Interviewer: The target is 2-amino-4-hydroxy-6-hydroxymethyldihydropteridine diphosphokinase from Gemella, an enzyme of folate synthesis.

Its sequence is: MIILALGTNIEPREQYLKDALAKIEDNNLKIILESSIYETPAWGGVADQNFLNMCIEIETELEAYELLDTVQKIELELGRVRKEHWGNRTIDIDIITFNDLAFNDERLIVPHKFIHDRNFVLAPLVEMYGSIEVAGKNIKESLEKITEPISIYKEKL

The starting binder is a 124-residue nanobody: EVQLLESGGGEVQPGGSLRLSCAASGFTFSYSAMSWYRQAPGKQREWVSIILSTGVADYAESVKGRFTISRDNAKNTLYLQMSSLRAEDTAVYYCAREERGGGGGLWGPPKLYWGQGTLVTVKP

Backbone model:
């Protein structure tokens, strides 16, 4: 089970997600499951728009570090910009899980460190898989503990 | 401890060329995306260029076609080849490293590590 999380808060937000999915497929990353698109509040009141987030499950013959290189290339091609602190981003693509493997080094932390602390990852995962364990914790139980607002923006791109 | 040391700055005539270097230590250089930023007098620091660990690069629009970022992983050194220099390129240039794996992107701000900078002056 190889899971990617996608996020954006710069208009056209929906189009950036569509373009990211297209580039993922162009790089021979087969998308086998997609969540709905979720909306969460902007961080710290400095972002121009609320975030749109989704998760996908992919299939690939790439190793984890090769997948990391590929997603970073896609982010760059879509105009990822780091001009300021954490305000506005074009697109972020993160590896959430890579099968049953664990990586904890300078380059890659998988399963992702903050999975159980972020409703914008947990809600898509609960939609996709229901009540399963990820990184030793039940995702549905973790989601129930988070009180921050989240809503479905669109069920399918 | 992450250390980044820029060099190669100086004075140059308009249309001239300079090559900046950044010696890196305290982290695995070959795994890191590396960037150049610059800060002109009285202005905010601005992004100039990035190179991924794979060698894939991108540039600010104002420098495309004139600047080339490169890396030598065997020497832990980042380069910025600048050509066709203009007065508006006058700035302190900074090497930067983005910390990965700690929750960048969707999860919170990435941590940037900065060098001390090297001054580039393009004469009027």
């Amino acid at each position: 089970m190889i899971i990617l999380a996608l996020g954006t808060n710069i208009e056209p937000r929906e189009q950036y997600l569509k373009d990211a999915l297209a580039k993922i497929e162009d790089n021979n990353l087969k998308i086998i499951l997609e969540s709905s698109i979720y909306e969460t509040p902007a961080w710290g009141g400095v972002a121009d728009q609320n975030f749109l987030n989704m998760c996908i499950e992919i299939e690939t013959e790439l190793e984890a570090y090769e997948l990391l290189d590929t997603v970073q290339k896609i982010e760059l091609e879509l105009g990822r910009v780091r001009k300021e602190h954490w305000g506005n981003r074009t697109i972020d693509i993160d590896i959430i899980t890579f099968n049953d493997l664990a990586f904890n080094d300078e380059r890659l932390i998988v399963p992702h460190k903050f999975i159980h602390d972020r409703n914008f990852v947990l809600a898509p995962l609960v939609e996709m898989y229901g009540s399963i364990e990820v990184a030793g914790k039940n995702i549905k139980e973790s989601l129930e503990k988070i009180t921050e607002p989240i809503s479905i923006y669109k069920e399918k791109l | 401890e992450v250390q980044l040391l820029e060099s190669g700055g100086g004075e140059v005539q308009p249309g001239g060329s300079l090559r900046l270097s950044c010696a890196a230590s305290g982290f695995t250089f070959s795994y890191s995306a590396m960037s150049w930023y610059r800060q002109a007098p009285g202005k905010q620091r601005e992004w100039v260029s990035i190179i991924l660990s794979t060698g894939v690069a991108d540039y600010a629009e104002s420098v495309k076609g004139r600047f080339t970022i490169s890396r030598d992983n065997a020497k832990n050194t980042l380069y910025l080849q600048m050509s066709s220099l203009r007065a508006e390129d006058t700035a302190v240039y900074y090497c930067a490293r983005e910390e990965r794996g700690g929750g960048g992107g969707l999860w919170g701000p990435p941590k940037l590590y900065w060098g001390q900078g090297t001054l580039v002056t393009v004469k009027p």

Where on the target does it sit?

Designer: At a site spanning helices, strands and loops. Every structure here is computed, and every gain, loss or tie is an estimate rather than a measurement. Numbering is sequential, with no antibody scheme.

Of the binder's three recognition loops, CDR1 meets target E106 and R107, and CDR2 lies along the target helix bearing D69, Q72 and L76. The long CDR3 reaches target strand residues D92 and D94 and a patch around H112 and F114.

Interviewer: If the starting design acquires F27V/G108L, which way does binding move?

Designer: Sharply downward, most likely. Binder F27 in CDR1 only grazes target E106, and G108 in CDR3 grazes target W43, W86 and R89. The variant cannot be placed reliably, so its contacts cannot tell us which change is responsible.

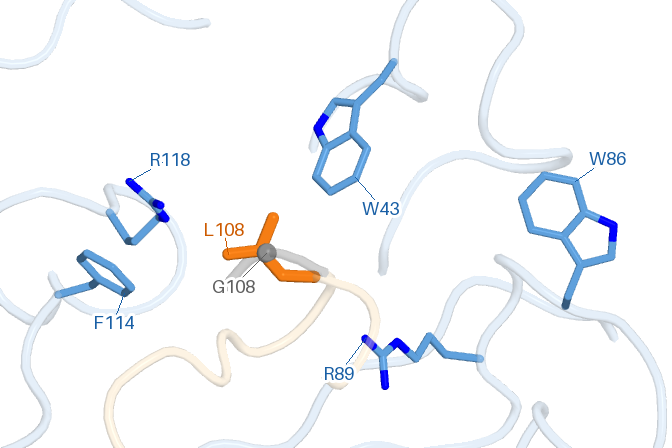
G108L near target W43, W86 and R89, with the old side chain gray, the new one orange and target residues blue. Throughout, dashed lines are the polar contacts of just the one model drawn; the text goes by what most predictions agree on, which may be fewer bonds.

Interviewer: Does L106K/G108V sacrifice binding strength?

Designer: No, predicted strength is about the same. Binder L106 in CDR3 rests against target A5, L6, G7, D92 and D94. In a shifted pose, the lysine instead meets target F51 and F120 and hydrogen-bonds to the backbone of P41. Binder V108 touches target F114, and binder R100 gains a salt bridge to target D92. The new contacts seem to offset the old, and the start remains the best design so far.

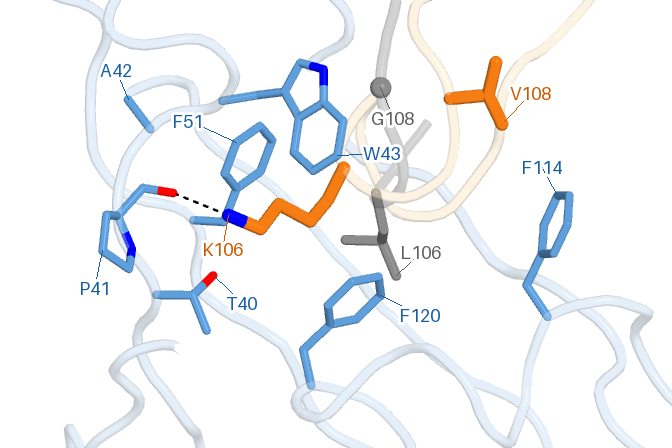
L106K/G108V near target P41, F51, F114 and F120, with the old binder laid onto the new pose.

Interviewer: Does Y31W/T54I retain, exceed or fall short of the starting design's binding?

Designer: It exceeds it, by prediction, and both changes carry forward. In CDR1, Y31 touches target R107, whereas the larger tryptophan covers E106 too. In CDR2, I54 lies against target D69 as threonine does. Binder L112 also gains contact with target W86. The broader ring may help, but this pair does not separate the two contributions.

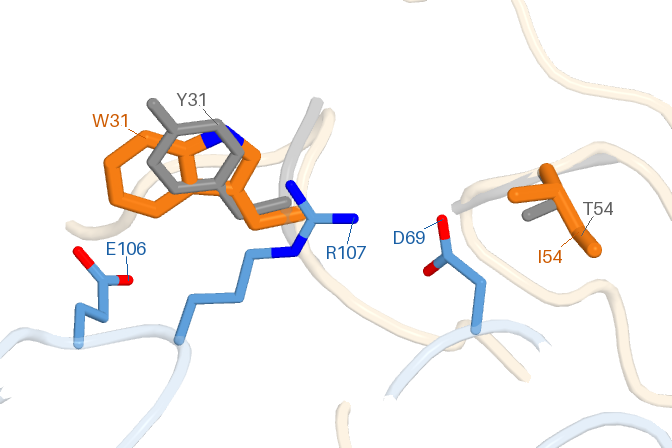
Y31W/T54I with target D69, E106 and R107.

Interviewer: How do you rate R97H/R100I?

Designer: Very harmful, most likely. In the best design so far, these CDR3 arginines form salt bridges, R97 with target E106 and R100 with target E75 and D94. Histidine is shorter and mostly uncharged, isoleucine is nonpolar, and no dependable pose emerges. Losing positive charge against an acidic surface is a plausible cause.

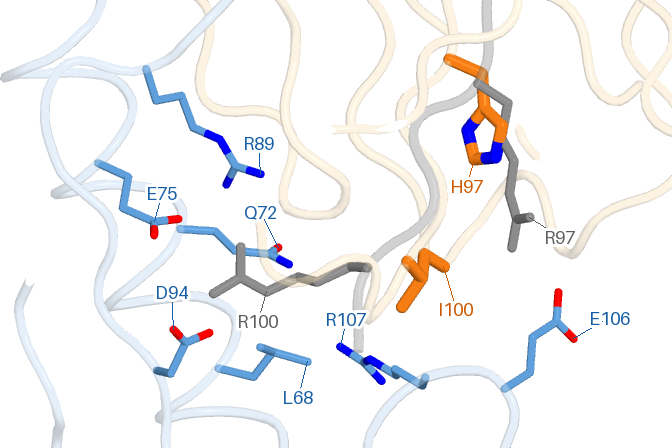
R97H/R100I with target E75, D94 and E106.

Interviewer: Your verdict on I50F: tighter, looser or the same?

Designer: Much looser, as modelled. Binder I50 in CDR2 sits against target L76, and with phenylalanine the binder's placement becomes uncertain. Both side chains are hydrophobic, which suggests the trouble is the ring's size or shape.

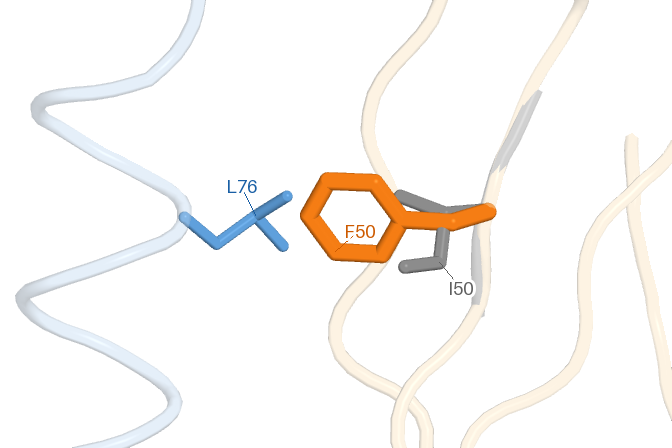
I50F beside target L76, with the variant laid onto the earlier pose.

Interviewer: Suppose the best design so far acquires G101S. Where does binding go?

Designer: Upward, most likely, so the change stays. Binder G101 in CDR3 has no lasting contact, while serine's small hydroxyl group hydrogen-bonds to target H112. Nearby, the backbones of binder G102 and G105 gain hydrogen bonds to target I109 and D94. Binder W107 adds target I115, though L106 loses target G7. Serine may help settle this glycine-rich loop.

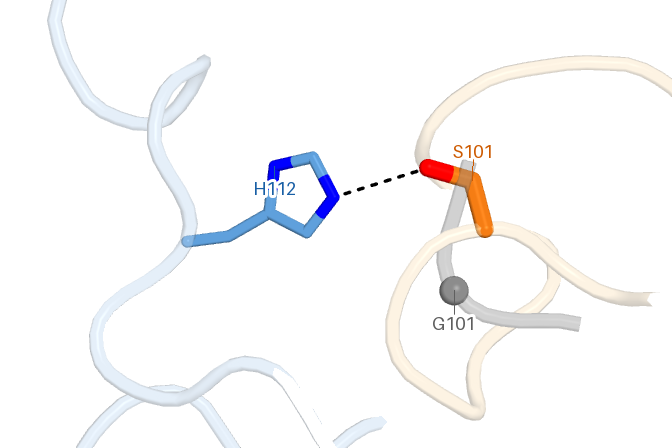
G101S beside target H112.

Interviewer: Does R97S/W107L cost binding strength?

Designer: Yes, a large loss is predicted. Binder R97 pairs with target E106, while W107 in CDR3 hydrogen-bonds to target D94 and nestles among I96, H112, F114, I115, R118 and V121. Serine lacks the charge, and leucine lacks the broad ring and its hydrogen-bond donor. Either could explain why the variant has no trustworthy pose.

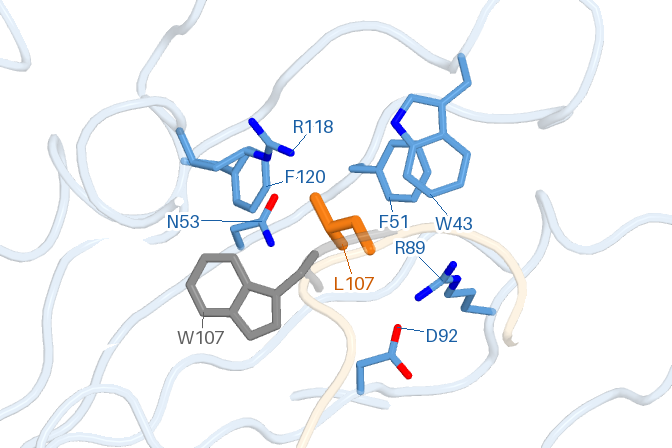
W107L near target W43, D92, R118 and F120, with the variant laid onto the earlier pose.

Interviewer: Does S101D/L112V match, exceed or fall short of the best design so far?

Designer: It falls short in predicted binding. Binder S101's hydrogen bond to target H112 gives way to an aspartate that only brushes I109, and binder G102 loses its backbone bond. At the end of CDR3, shortening L112 to valine removes contact with target W86. Each change gives something up, so neither takes sole blame.

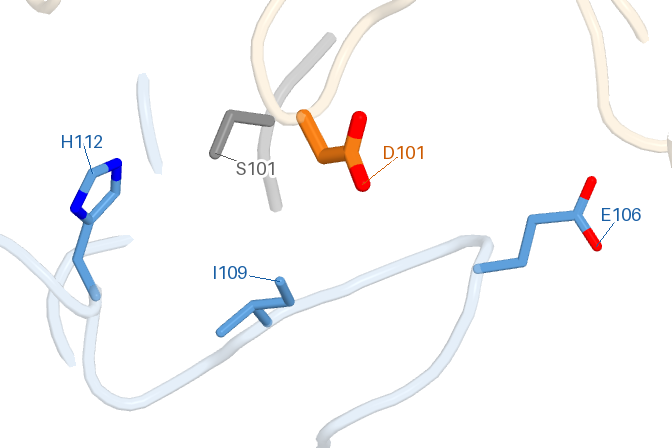
S101D with target E106, I109 and H112.

Interviewer: How would you rate S101Q/G108Q?

Designer: Harmful, most likely. Binder Q101 finds no steady partner to replace serine's bond to target H112. Binder Q108 keeps glycine's backbone bond to target R89 and adds contact with F114. But the pose shifts, and binder R100 and W107 lose their bonds to target D92 and D94, apparently outweighing the added packing.

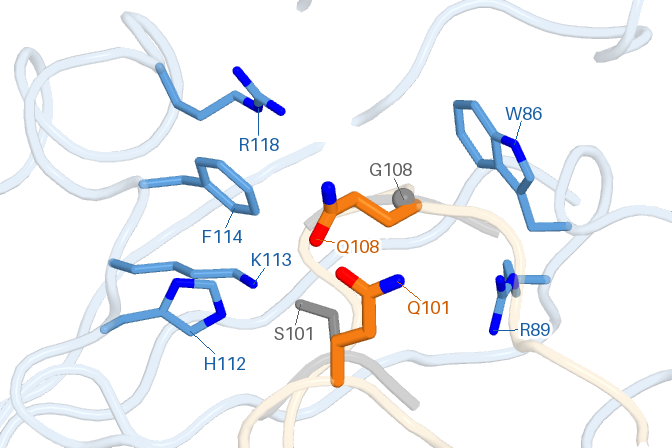
S101Q/G108Q with target R89, H112 and F114.

Interviewer: Tighter, looser or the same with W31Y/W107F?

Designer: Looser, by prediction. Back as tyrosine, binder residue 31 keeps target R107 but loses E106. Binder F107 occupies much of tryptophan's pocket, yet no longer touches target I96 or I115, and its ring cannot hydrogen-bond to D94. Aromatic character alone seems insufficient at one or both positions.

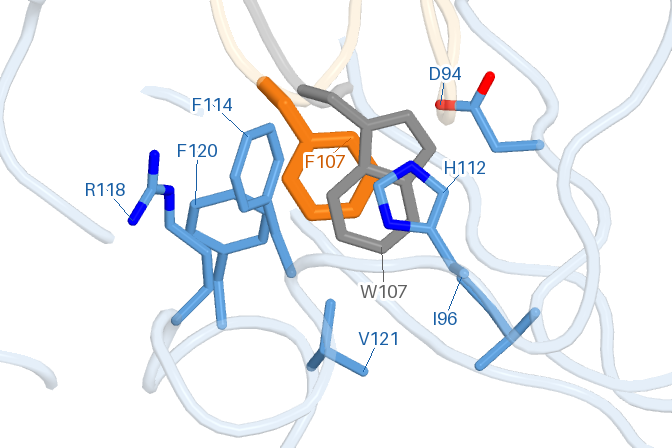
W107F among target D94, I96, H112 and F114.

Interviewer: If the binder takes on G108P, which way does binding move?

Designer: Steeply downward, most likely. The proline touches target F114, but glycine's backbone bond to target R89 disappears. So do the bonds from binder S101 to target H112 and from binder L106 to target D94. Proline restricts the backbone and may distort the loop. Since valine here is tolerated alongside L106K, glycine does not look strictly required.

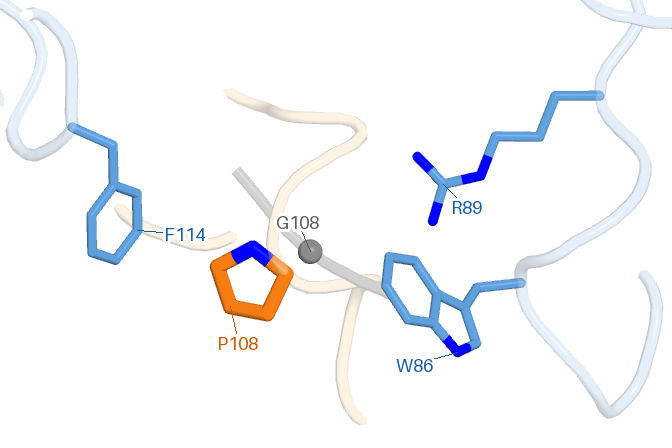
G108P with target W86, R89 and F114.

Interviewer: Does R100P/G105D sacrifice strength?

Designer: Yes, a great deal, as computed. Binder R100 loses its salt bridges to target E75 and D92, and the proline lies against target E106 and R107 in a shifted pose. Binder residue 105 trades a backbone bond to target D94 for a salt bridge to R118. New backbone bonds form, but binder R97 and S101 lose their pairings with target E106 and H112. A more negative loop probably suits this acidic site poorly.

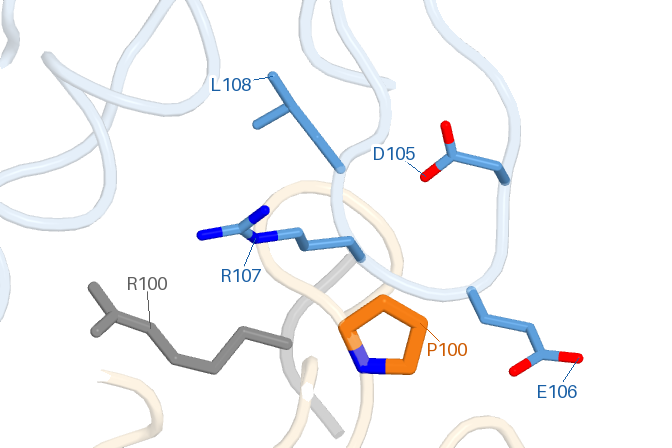
R100P near target E106 and R107, with the old binder laid onto the new pose.

Interviewer: Does A57V/G103V retain, exceed or fall short of the binding of the best design so far?

Designer: It is predicted to fall far short. Binder A57 in CDR2 skims target L76, while valine makes no steady contact. Binder G103 lies lightly by target L68, Q72 and R107, whereas V103 meets target F114. Bonds from binder R100, S101 and G102 are lost, so the branched side chain may rearrange CDR3, though A57V could contribute.

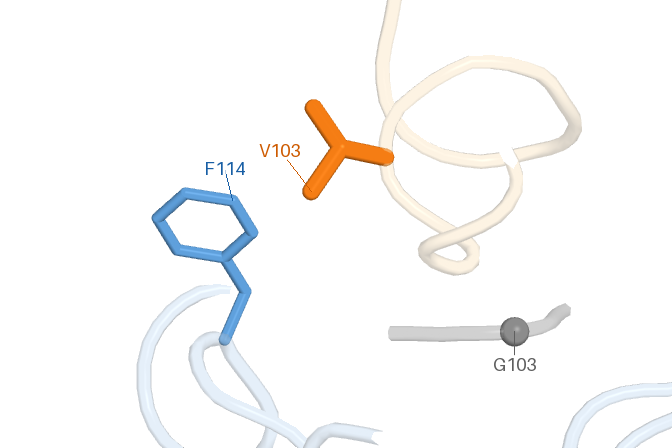
G103V beside target F114, with the old binder laid onto the new pose.

Interviewer: How does D58L/R100D rate?

Designer: Very harmful, most likely, with no reliable placement. Binder D58 in CDR2 touches target L76, and leucine's own effect there is unknown. Reversing binder R100's charge would set an acid against target E75 and D92, its former salt-bridge partners, making repulsion a reasonable suspect.

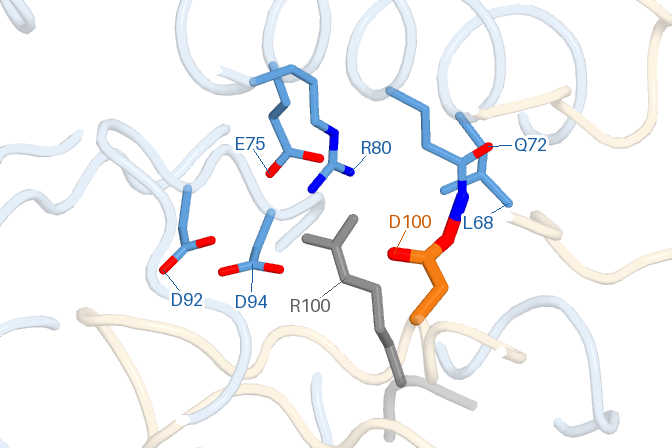
R100D with target E75, R80, D92 and D94.

Interviewer: And the verdict on A33T/S53N?

Designer: Tighter, by prediction, and both changes are kept. Binder residue 33 in CDR1 has no steady target contact as alanine or threonine. Residue 53 in CDR2 hydrogen-bonds to target D69 as either serine or asparagine. The contacts do not explain the gain.

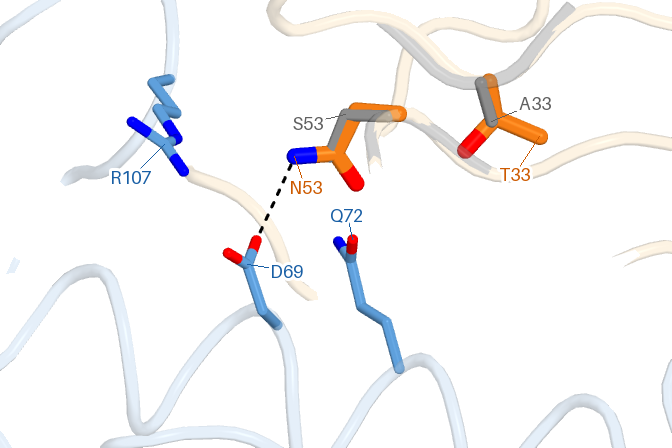
A33T/S53N with target D69, Q72 and R107.

Interviewer: If that design acquires W31E/G102Y, where does binding move?

Designer: Downward, most likely. Binder E31 keeps target R107 but loses tryptophan's contact with E106, a fellow acid. Binder Y102 hydrogen-bonds to the backbone of target R107 and touches I109, H112 and F114, replacing glycine's backbone bond to I109. Binder S101, G103 and G105 all lose hydrogen bonds, so the added bulk may disturb the loop.

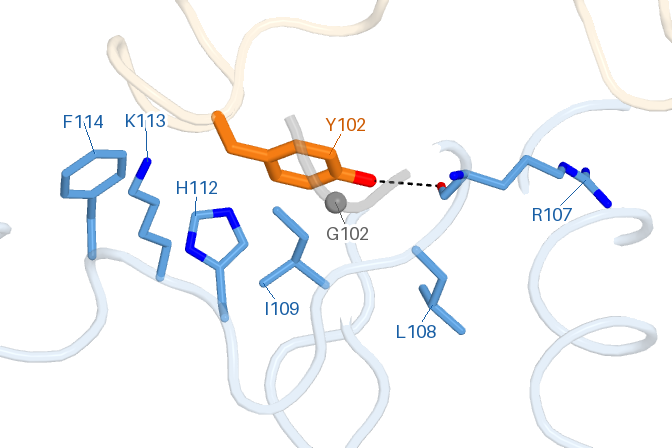
G102Y near target R107, I109, H112 and F114, with the old binder laid onto the new pose.

Interviewer: Which design comes out best overall?

Designer: The one carrying Y31W/A33T/S53N/T54I/G101S. Its predicted binding is far better than the start's, and its interface is modelled with confidence.

Its sequence is: EVQLLESGGGEVQPGGSLRLSCAASGFTFSWSTMSWYRQAPGKQREWVSIILNIGVADYAESVKGRFTISRDNAKNTLYLQMSSLRAEDTAVYYCAREERSGGGGLWGPPKLYWGQGTLVTVKP

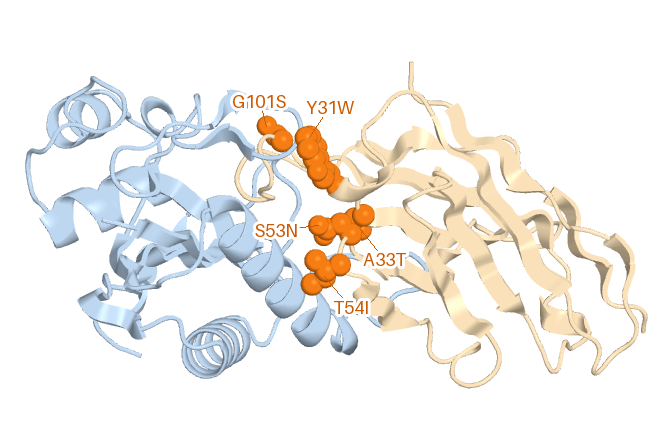
The whole final complex, with the target pale blue, the binder pale orange and side chains differing from the start as orange spheres.

Interviewer: What does this target want from a binder?

Designer: The predictions favor a CDR3 with arginines at 97 and 100, facing target E106, E75 and D92. They favor binder L106 against the target strands and W107 in the neighboring pocket, where it combines broad packing with a bond to target D94. At binder 101 they favor a small hydrogen-bonding serine, the only gain traced to a single change.

In CDR1 and CDR2, they favor W31 over target E106 and R107, aliphatic I50 by target L76, and polar N53 and hydrophobic I54 by target D69, along with binder T33. Apart from I50, that support comes from paired changes.

They disfavor phenylalanine at binder 50, proline at 108, and variants that remove the arginines or put larger residues in place of glycines 102, 103 and 105. Extra packing is not expected to pay when it costs the loop its hydrogen bonds.